A shallow, mostly greasy surface poses an awkward problem in molecular recognition. Aliphatic side chains offer a binder plenty of area to cover but few features that fix its position, while the scattered charged and polar groups reward only a partner that meets them correctly. The target here, a DUF4136 domain-containing protein from Acidobacteriota, presented such a surface, built largely from helices and edged by short strands and a loop. The binder was a minibinder of 80 residues, folded as three helices. Every structure and every binding outcome described here was computed; none was measured at the bench.

Target sequence: MGISRLAAIMLSSLALAVSPAFAQSPATTDDYVPITGAQRAEWVVDGTIGLRGLGVGVIADAWQTAWNTPEEWGRGWSGVGKRYVSREAYVTISNSVEAGLGAIWGEEPRYIPARRGSLRWRAAYAAKTVVLAQRRDGRLAPAWGRYAGNVVNNIVENAWLPPSATTTRDTVVRSATGLLGRLGANLLEEFWPDIKRRLHR

Starting binder sequence: SDELEKYKKLAEKYFKELEKLYKDIKKKGKVSDKDLITMYILNMLLLTAVLMVDVFEDPDYDKYAKRYKKLKKKFIKLLQ

Computed backbone of the complex, before any changes:
């Protein structure tokens, strides 16, 4: 993918977050219960080796293997294994930094689903909370710990990625892709009950 | 409030810096690795500031949201 197309995709991916003005969701202020230290640890573990984390990891690995990226790892079972371990390592590092820093100032690492509102409003909320997170009082604020986790992970990841994947361009791409992945996860968590109802009909 | 005013000042700052970057890229006709980093950082900071104006329920959010969408379209067109 060319640099110009990649930059355009990166700029477009969060456009949903910039929607008509709206008040904070009821789930972010009135009903919010701050995360506990135990729940932070569970969040890190679940996002790494939980059912959804493992499922997403398998899909991402299959996709990268099909495109043979990084090409040094090949399409064989050895390459599949390297991609999976690499992904699990960077997810673990990113989530641990986010959870650890967030514990200092009370930043919520989980996606807190909206419980009501239009489909459009719920989608916008899922998108806005890619870059915003609840604080202890339930108000949305910048997710500084999440940003730090993203940056630290992408720097540390260069320690084990092959040379073809450690350029400045690749680091920016991985950072942007991480935000897109969180957007996808937020949307899935928000609308999963609706999807389940459709499937059971 | 003082916090809201800080986010509005940051939004204005990052809008100007991104608009300058647009003009610089357009003038030189290519996108460097430094430009990609700068776009990413400024986009994230601007988006954060604009969304915080929304969180404070300030009516200026509508103006910032429209300006953000317009600037995004200019970059997409430029980078095609």

In the starting model, the binder's second helix supplied most of the interface. Its Leu36, Tyr40, Leu47 and Leu51 lay along the target's apolar residues, from Ile3 through Met10 and Leu14 to Ala17, while Asp54 paired with the target's Lys128. The binder's third helix covered the neighboring strip around Ala8, Leu11 and Val18.

The first mutant carried proline in place of Val55, near the end of the binder's second helix, where valine made only slight contact with the target's Leu132 and Leu140. Provided proline was present, the binder's hold on the target was predicted to loosen greatly. The modelling gave no trustworthy placement, so no new contacts can be described. Proline fits poorly within a helix, and a disturbed helix is the likely reason. The starting design remained the best design so far.

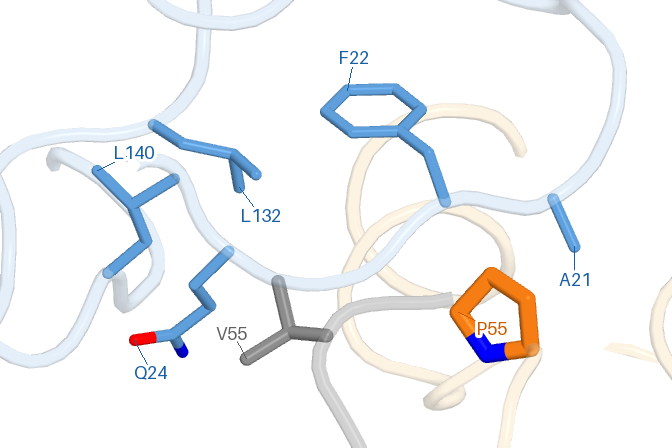
Proline in place of the binder's Val55, laid onto the earlier design's pose near the target's Phe22, Leu132 and Leu140, with the old side chain gray, the new one orange and the target's residues blue. Dashes in these pictures mark polar contacts in a single prediction; the description keeps to bonds found in a majority of the models.

The second mutant combined four replacements: phenylalanine in place of Met44, alanine in place of Thr48, isoleucine in place of Leu51 and threonine in place of Asp62. Met44 had rested against the target's Val131 and Leu179, and Leu51 against Ala17, Lys128 and Leu132. Thr48 had touched Pro142 and hydrogen-bonded to Tyr147, while Asp62 only grazed Ala21. Engineered into the best design so far, the set was predicted to loosen binding by a wide margin, and it was set aside. Again no reliable pose emerged, and nothing separates the four contributions.

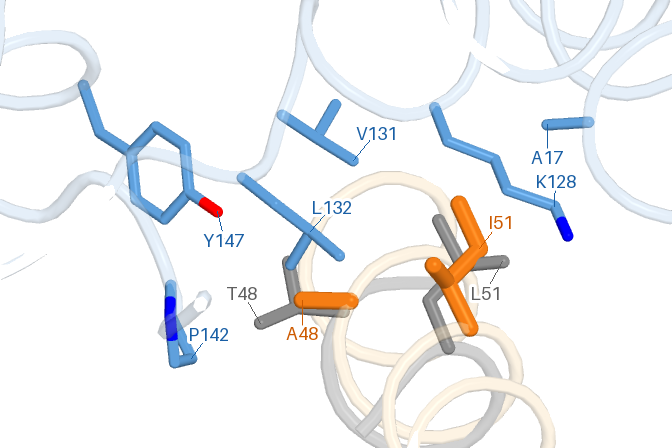
Isoleucine in place of Leu51 and alanine in place of Thr48, near the target's Ala17, Lys128, Leu132, Pro142 and Tyr147.

The third mutant had phenylalanine in place of Lys69, on the binder's third helix, where lysine had lain against the target's Val18. When phenylalanine was introduced, the complex was predicted to be tighter, and this mutant became the best design so far. The ring touched Ala15 as well as Val18, and the binder's Leu36 gained contact with Ala7. The larger apolar surface probably suited these aliphatic neighbors.

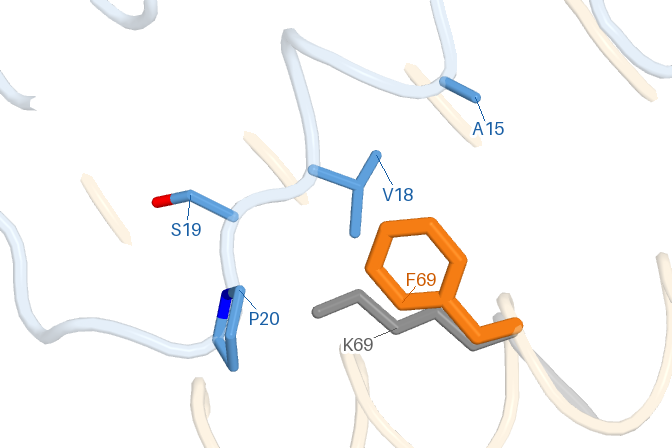
Phenylalanine in place of Lys69, near the target's Ala15 and Val18.

The fourth mutant joined serine in place of Asp33, serine in place of Val55, asparagine in place of Glu57 and tyrosine in place of Leu79. Asp33 had touched the target's Thr168, Val55 had touched Leu140, and Glu57 had lightly met Ala23 and Gln24. Leu79, near the binder's C-terminus, had covered Ser4 and Ala7, with its backbone hydrogen-bonded to Ser4. The affinity predicted for the combination trailed far behind that of the best design so far, which stayed unchanged. Ser33 kept no steady contact, Ser55 and Asn57 made only light ones, and Tyr79 met Ser4 and Ala8 without the backbone hydrogen bond. The shared loss cannot be assigned to any one replacement.

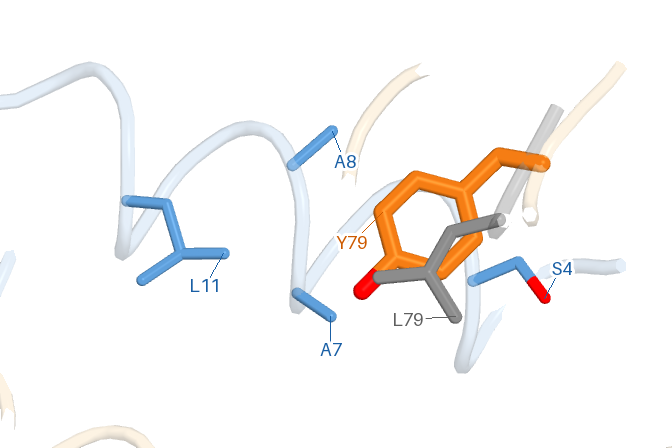
Tyrosine in place of Leu79, near the target's Ser4, Ala7 and Ala8.

The fifth mutant placed tyrosine in place of Asp33 alone, at the start of the binder's second helix, where the aspartate had touched Thr168. For binding to the target, this replacement was predicted to be harmful, and it was not kept. Tyr33 reached Ile3, Thr168 and Arg169, but the binder's Tyr40 lost Val172 and Ala176. The bulky ring may have gained its contacts at its neighbors' expense.

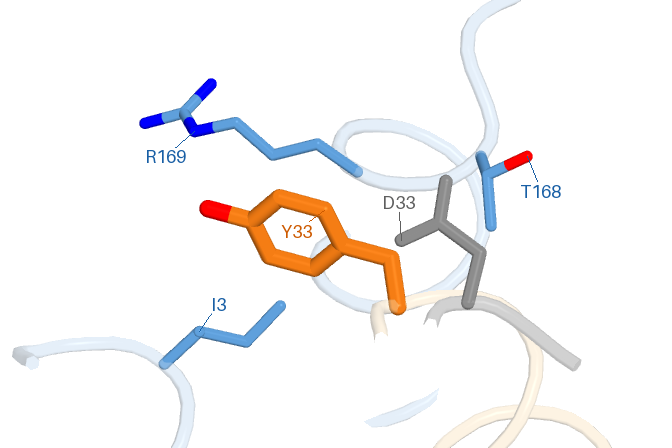
Tyrosine in place of Asp33, near the target's Ile3, Thr168 and Arg169.

The sixth mutant had arginine in place of Leu36, a second-helix residue that had covered the target's Ile3, Ala7 and Arg169. Its predicted binding outlook was negative, and the best design so far stood. Arg36 hydrogen-bonded to Ser4 but sat close to Arg169, and contacts made by the binder's Phe75 and Leu79 were lost. Bringing like charges together, while giving up apolar cover, probably cost more than the new hydrogen bond returned.

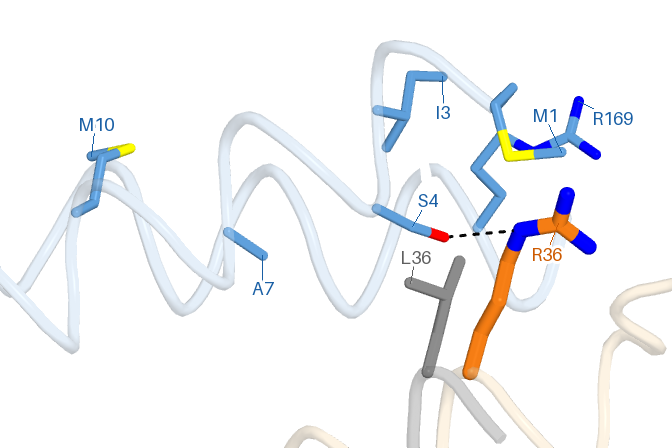
Arginine in place of Leu36, near the target's Ile3, Ser4, Ala7 and Arg169.

The seventh mutant carried arginine in place of Lys72, on the third helix, where lysine had lain across Leu11 and Ala15. Provided arginine was present, the binder's hold was predicted to stay about the same, and the replacement was not carried forward. Arg72 kept Leu11, gave up Ala15, and both touched and hydrogen-bonded to Ser12. One modest contact seems to have been exchanged for another, with the positive charge retained.

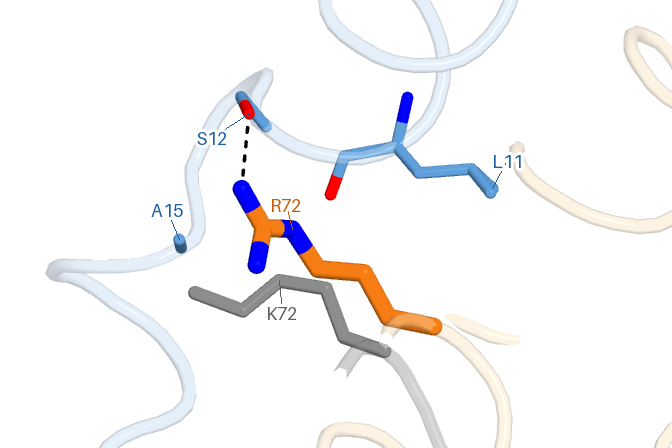
Arginine in place of Lys72, near the target's Leu11, Ser12 and Ala15.

The eighth mutant had phenylalanine in place of Leu47, at the middle of the second helix, where leucine had nestled among Leu14, Val18 and Val131. Engineered into the best design so far, phenylalanine was predicted to loosen binding, and it was dropped. Yet Phe47 kept all three contacts and added Ala17, so the contacts do not explain the loss. A strained fit for the larger ring is possible, but unproven.

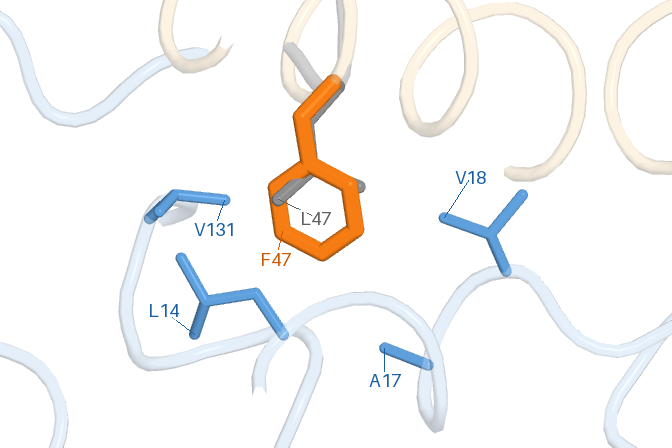
Phenylalanine in place of Leu47, near the target's Leu14, Ala17, Val18 and Val131.

The ninth mutant had lysine in place of Ile37, a second-helix residue resting against Thr168. When lysine was introduced, the complex was predicted to be tighter, and this mutant became the best design so far. Lys37 still touched Thr168, while the binder's Leu36 gained Val172, and Leu79 gained Ala8 but lost its backbone hydrogen bond to Ser4. These small shifts do not clearly account for the gain.

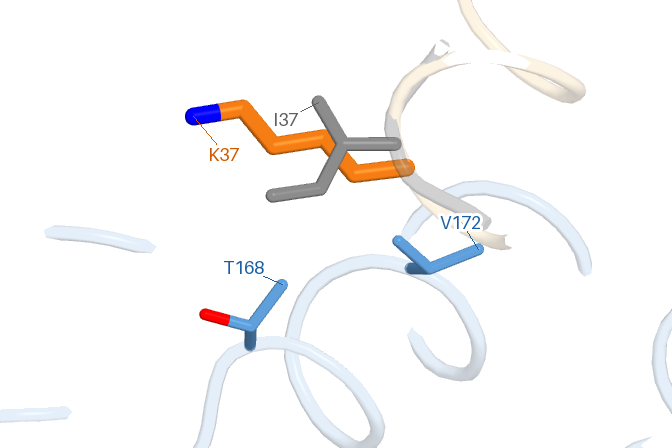
Lysine in place of Ile37, near the target's Thr168 and Val172.

The tenth mutant had asparagine in place of Glu3, on the first helix, where glutamate had formed a salt bridge with the target's Arg139. The predicted affinity trailed that of the best design so far, which was retained. Asn3 found no steady partner, although the binder's Tyr61 gained contact with Ser19. Loss of the charge pairing is the likeliest reason, since asparagine carries no charge.

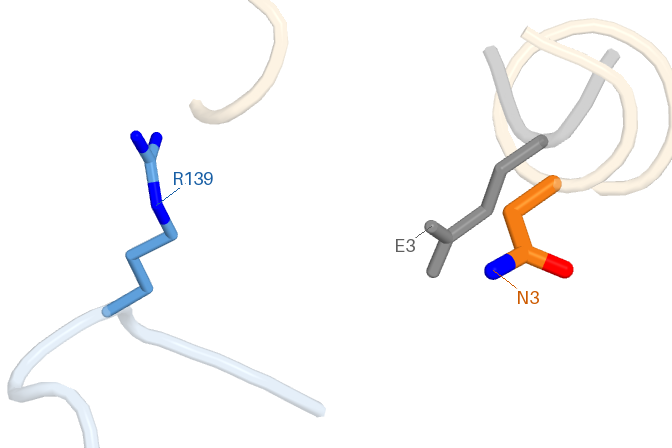
Asparagine in place of Glu3, near the target's Arg139.

The eleventh mutant had valine in place of Asp54, the second-helix residue that formed a salt bridge with the target's Lys128. For binding to the target, valine was predicted to be severely harmful, and it was rejected. No dependable pose was obtained. Valine cannot pair with a lysine's charge, which probably contributed to the large loss.

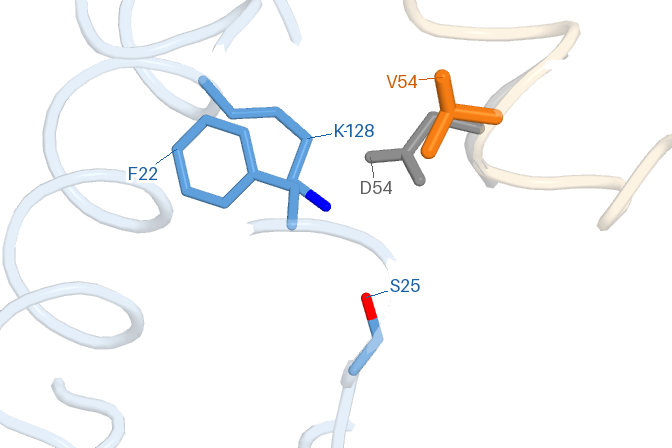
Valine in place of Asp54, laid onto the earlier design's pose near the target's Phe22 and Lys128.

The twelfth mutant had isoleucine in place of Met44, which had touched Val131 and Leu179 from the second helix. The predicted binding outlook was neutral, and the best design so far was left as it was. Ile44 kept Leu179 and exchanged Val131 for Tyr147. Both side chains are apolar and of similar size, which may be why the change mattered little.

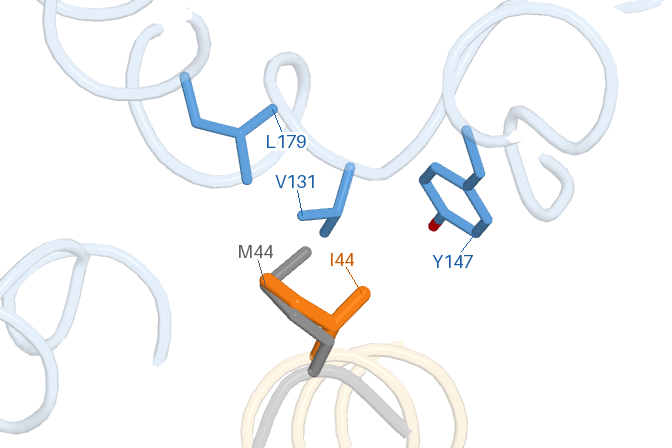
Isoleucine in place of Met44, near the target's Val131, Tyr147 and Leu179.

The thirteenth mutant made four replacements on the third helix: phenylalanine in place of Tyr61, lysine in place of Phe69, leucine in place of Lys72 and methionine in place of Ile76. Tyr61 had hydrogen-bonded to the backbone of Val18, Phe69 had covered Ala15, Val18 and Ser19, Lys72 had touched Leu11, and Ile76 had only brushed Ala8 and Ser12. Provided all four were present, the binder's hold was predicted to tighten, and this mutant became the best design so far. Phe61 met Val18 and Ala21, Lys69 kept Val18, Leu72 covered Leu11 and Ala15, and Met76 settled against Ala8. Added apolar contact may have helped, but the individual contributions remain unknown.

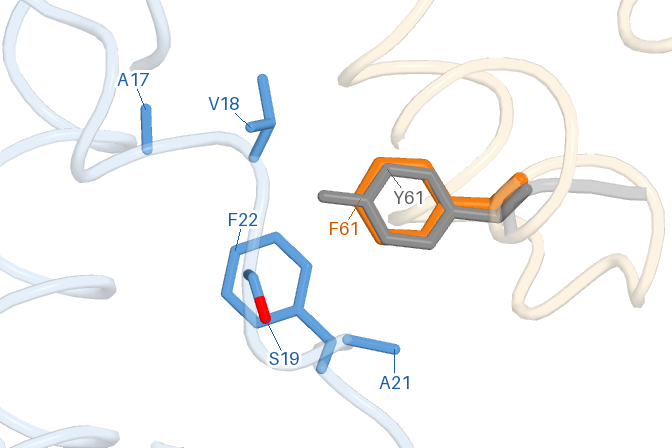
Phenylalanine in place of Tyr61, near the target's Val18, Ser19 and Ala21.

The fourteenth mutant combined valine in place of Met39, phenylalanine in place of Leu51, aspartate in place of Glu57 and histidine in place of Lys69. Met39 had touched Ala7, Met10 and Leu11; Leu51 had covered Ala17, Lys128, Val131 and Leu132; Glu57 had met Ala23, and Lys69 Val18. Engineered into the best design so far, the set was predicted to loosen binding, and it was discarded. Phe51 added Leu14 and Val18, but Val39 kept only Leu11, Asp57 had no steady contact, and His69 moved to Ala15. Shorter side chains at 39 and 57 may have given up reach, though the effects cannot be separated.

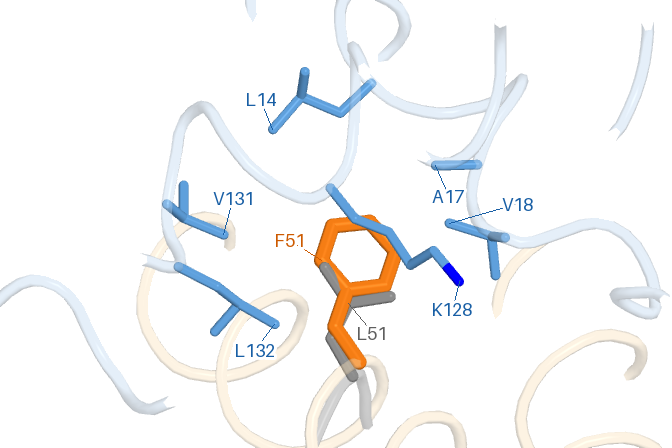
Phenylalanine in place of Leu51, near the target's Leu14, Ala17, Lys128 and Leu132.

The fifteenth mutant had isoleucine in place of Val55, which now rested against the target's Phe22. When isoleucine was introduced, the complex was predicted to be weaker, and the earlier design was kept. Ile55 held Phe22 and added Leu132 and Leu140, but elsewhere the binder's Val31 lost Ile3, and Leu36 lost Ala7 and Met10. The extra bulk may have gained local contact at a cost farther along the interface.

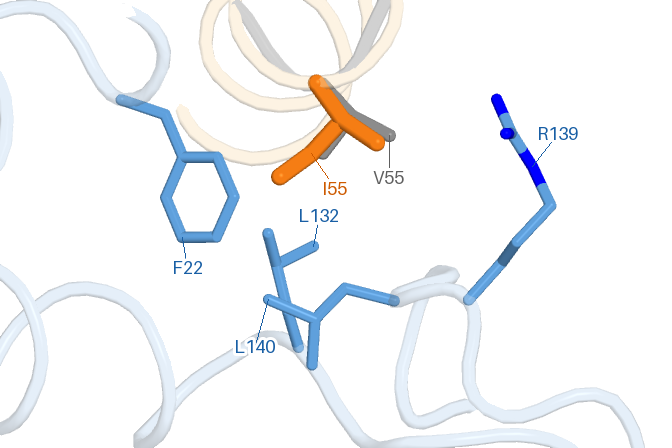
Isoleucine in place of Val55, near the target's Phe22, Leu132 and Leu140.

The sixteenth mutant had asparagine in place of Lys69, which had lain against Val18. The predicted affinity equaled that of the best design so far, to within a negligible difference, and the design was not replaced. Asn69 made only a faint contact with Val18, while the binder's Leu72 gained Ser12. Lysine's contact here was probably worth little.

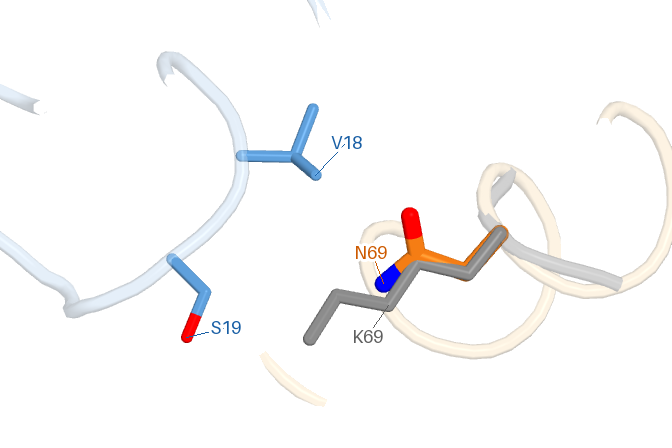
Asparagine in place of Lys69, near the target's Val18 and Ser19.

The seventeenth mutant joined isoleucine in place of Val31, leucine in place of Asn43, glutamate in place of Leu47 and tryptophan in place of Tyr68. Val31 had touched Ile3, Asn43 Leu11, and Leu47 Leu14; Tyr68 had lain against Val18 and hydrogen-bonded to the backbone of Leu11. For binding to the target, the combination was predicted to be severely harmful, and it was not adopted. Ile31 made only light contact, Leu43 moved to Leu14, Glu47 met Val18, and Trp68 kept Val18 without the hydrogen bond. A charged glutamate among aliphatic residues is a plausible contributor, but the set does not isolate it.

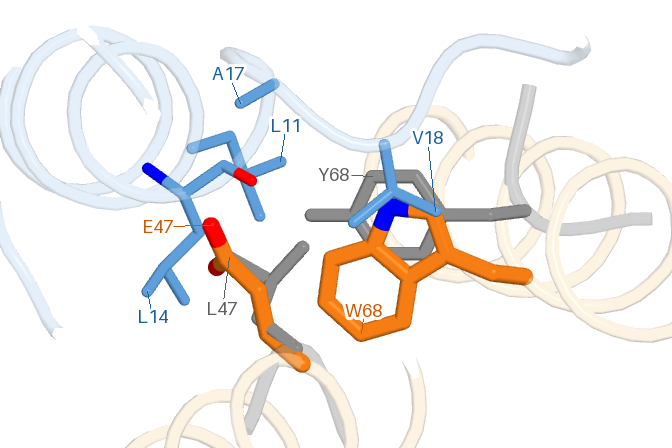
Glutamate in place of Leu47 and tryptophan in place of Tyr68, near the target's Leu11, Leu14 and Val18.

The best design overall was therefore the thirteenth mutant, predicted to bind far better than the start. It differed from the starting sequence by Lys37, Phe61, Leu72 and Met76; position 69 had returned to lysine.

Final binder sequence: SDELEKYKKLAEKYFKELEKLYKDIKKKGKVSDKDLKTMYILNMLLLTAVLMVDVFEDPDFDKYAKRYKKLLKKFMKLLQ

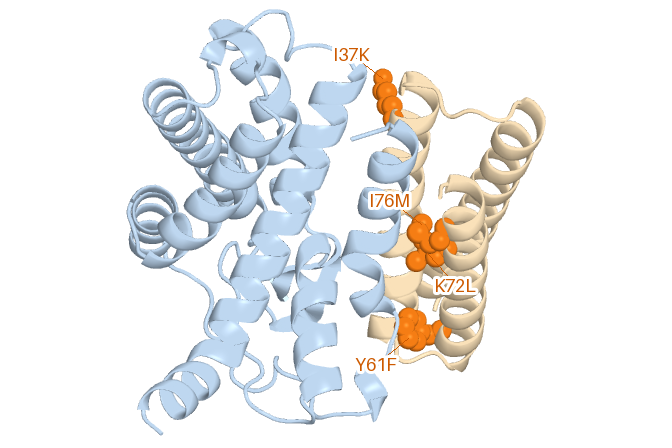
The whole final complex, with the target pale blue, the binder pale orange and the side chains that differ from the start shown as orange spheres.

Taken together, the predictions favor a binder that lays an apolar second helix along this target and places a few charges precisely. Leucine suited position 36, beside Ile3, Ala7 and Arg169, where arginine did not. Leucine also served best at 47, where phenylalanine was worse despite its added contact. Position 44 accepted methionine or isoleucine equally. Valine was preferred at 55: isoleucine was worse, and proline much worse. Asp54 should stay acidic to face Lys128, and Asp33, which paired with Arg169 in the final model, should not become tyrosine. Glu3 mattered when it was tested, but it held no listed contact in the final model, so its value there is less certain. Lysine was favored over isoleucine at 37, for reasons the contacts leave open.

On the third helix, Phe61, Leu72 and Met76 form a favorable apolar set against Val18, Ala21, Leu11, Ala15 and Ala8, but they were tested only together. Position 69 depended on its surroundings: phenylalanine improved on lysine early, yet lysine returned within a better set, and asparagine later matched it. What the predictions advise against most clearly is proline within the second helix, loss of the acid facing Lys128, and a positive charge at position 36 near Arg169.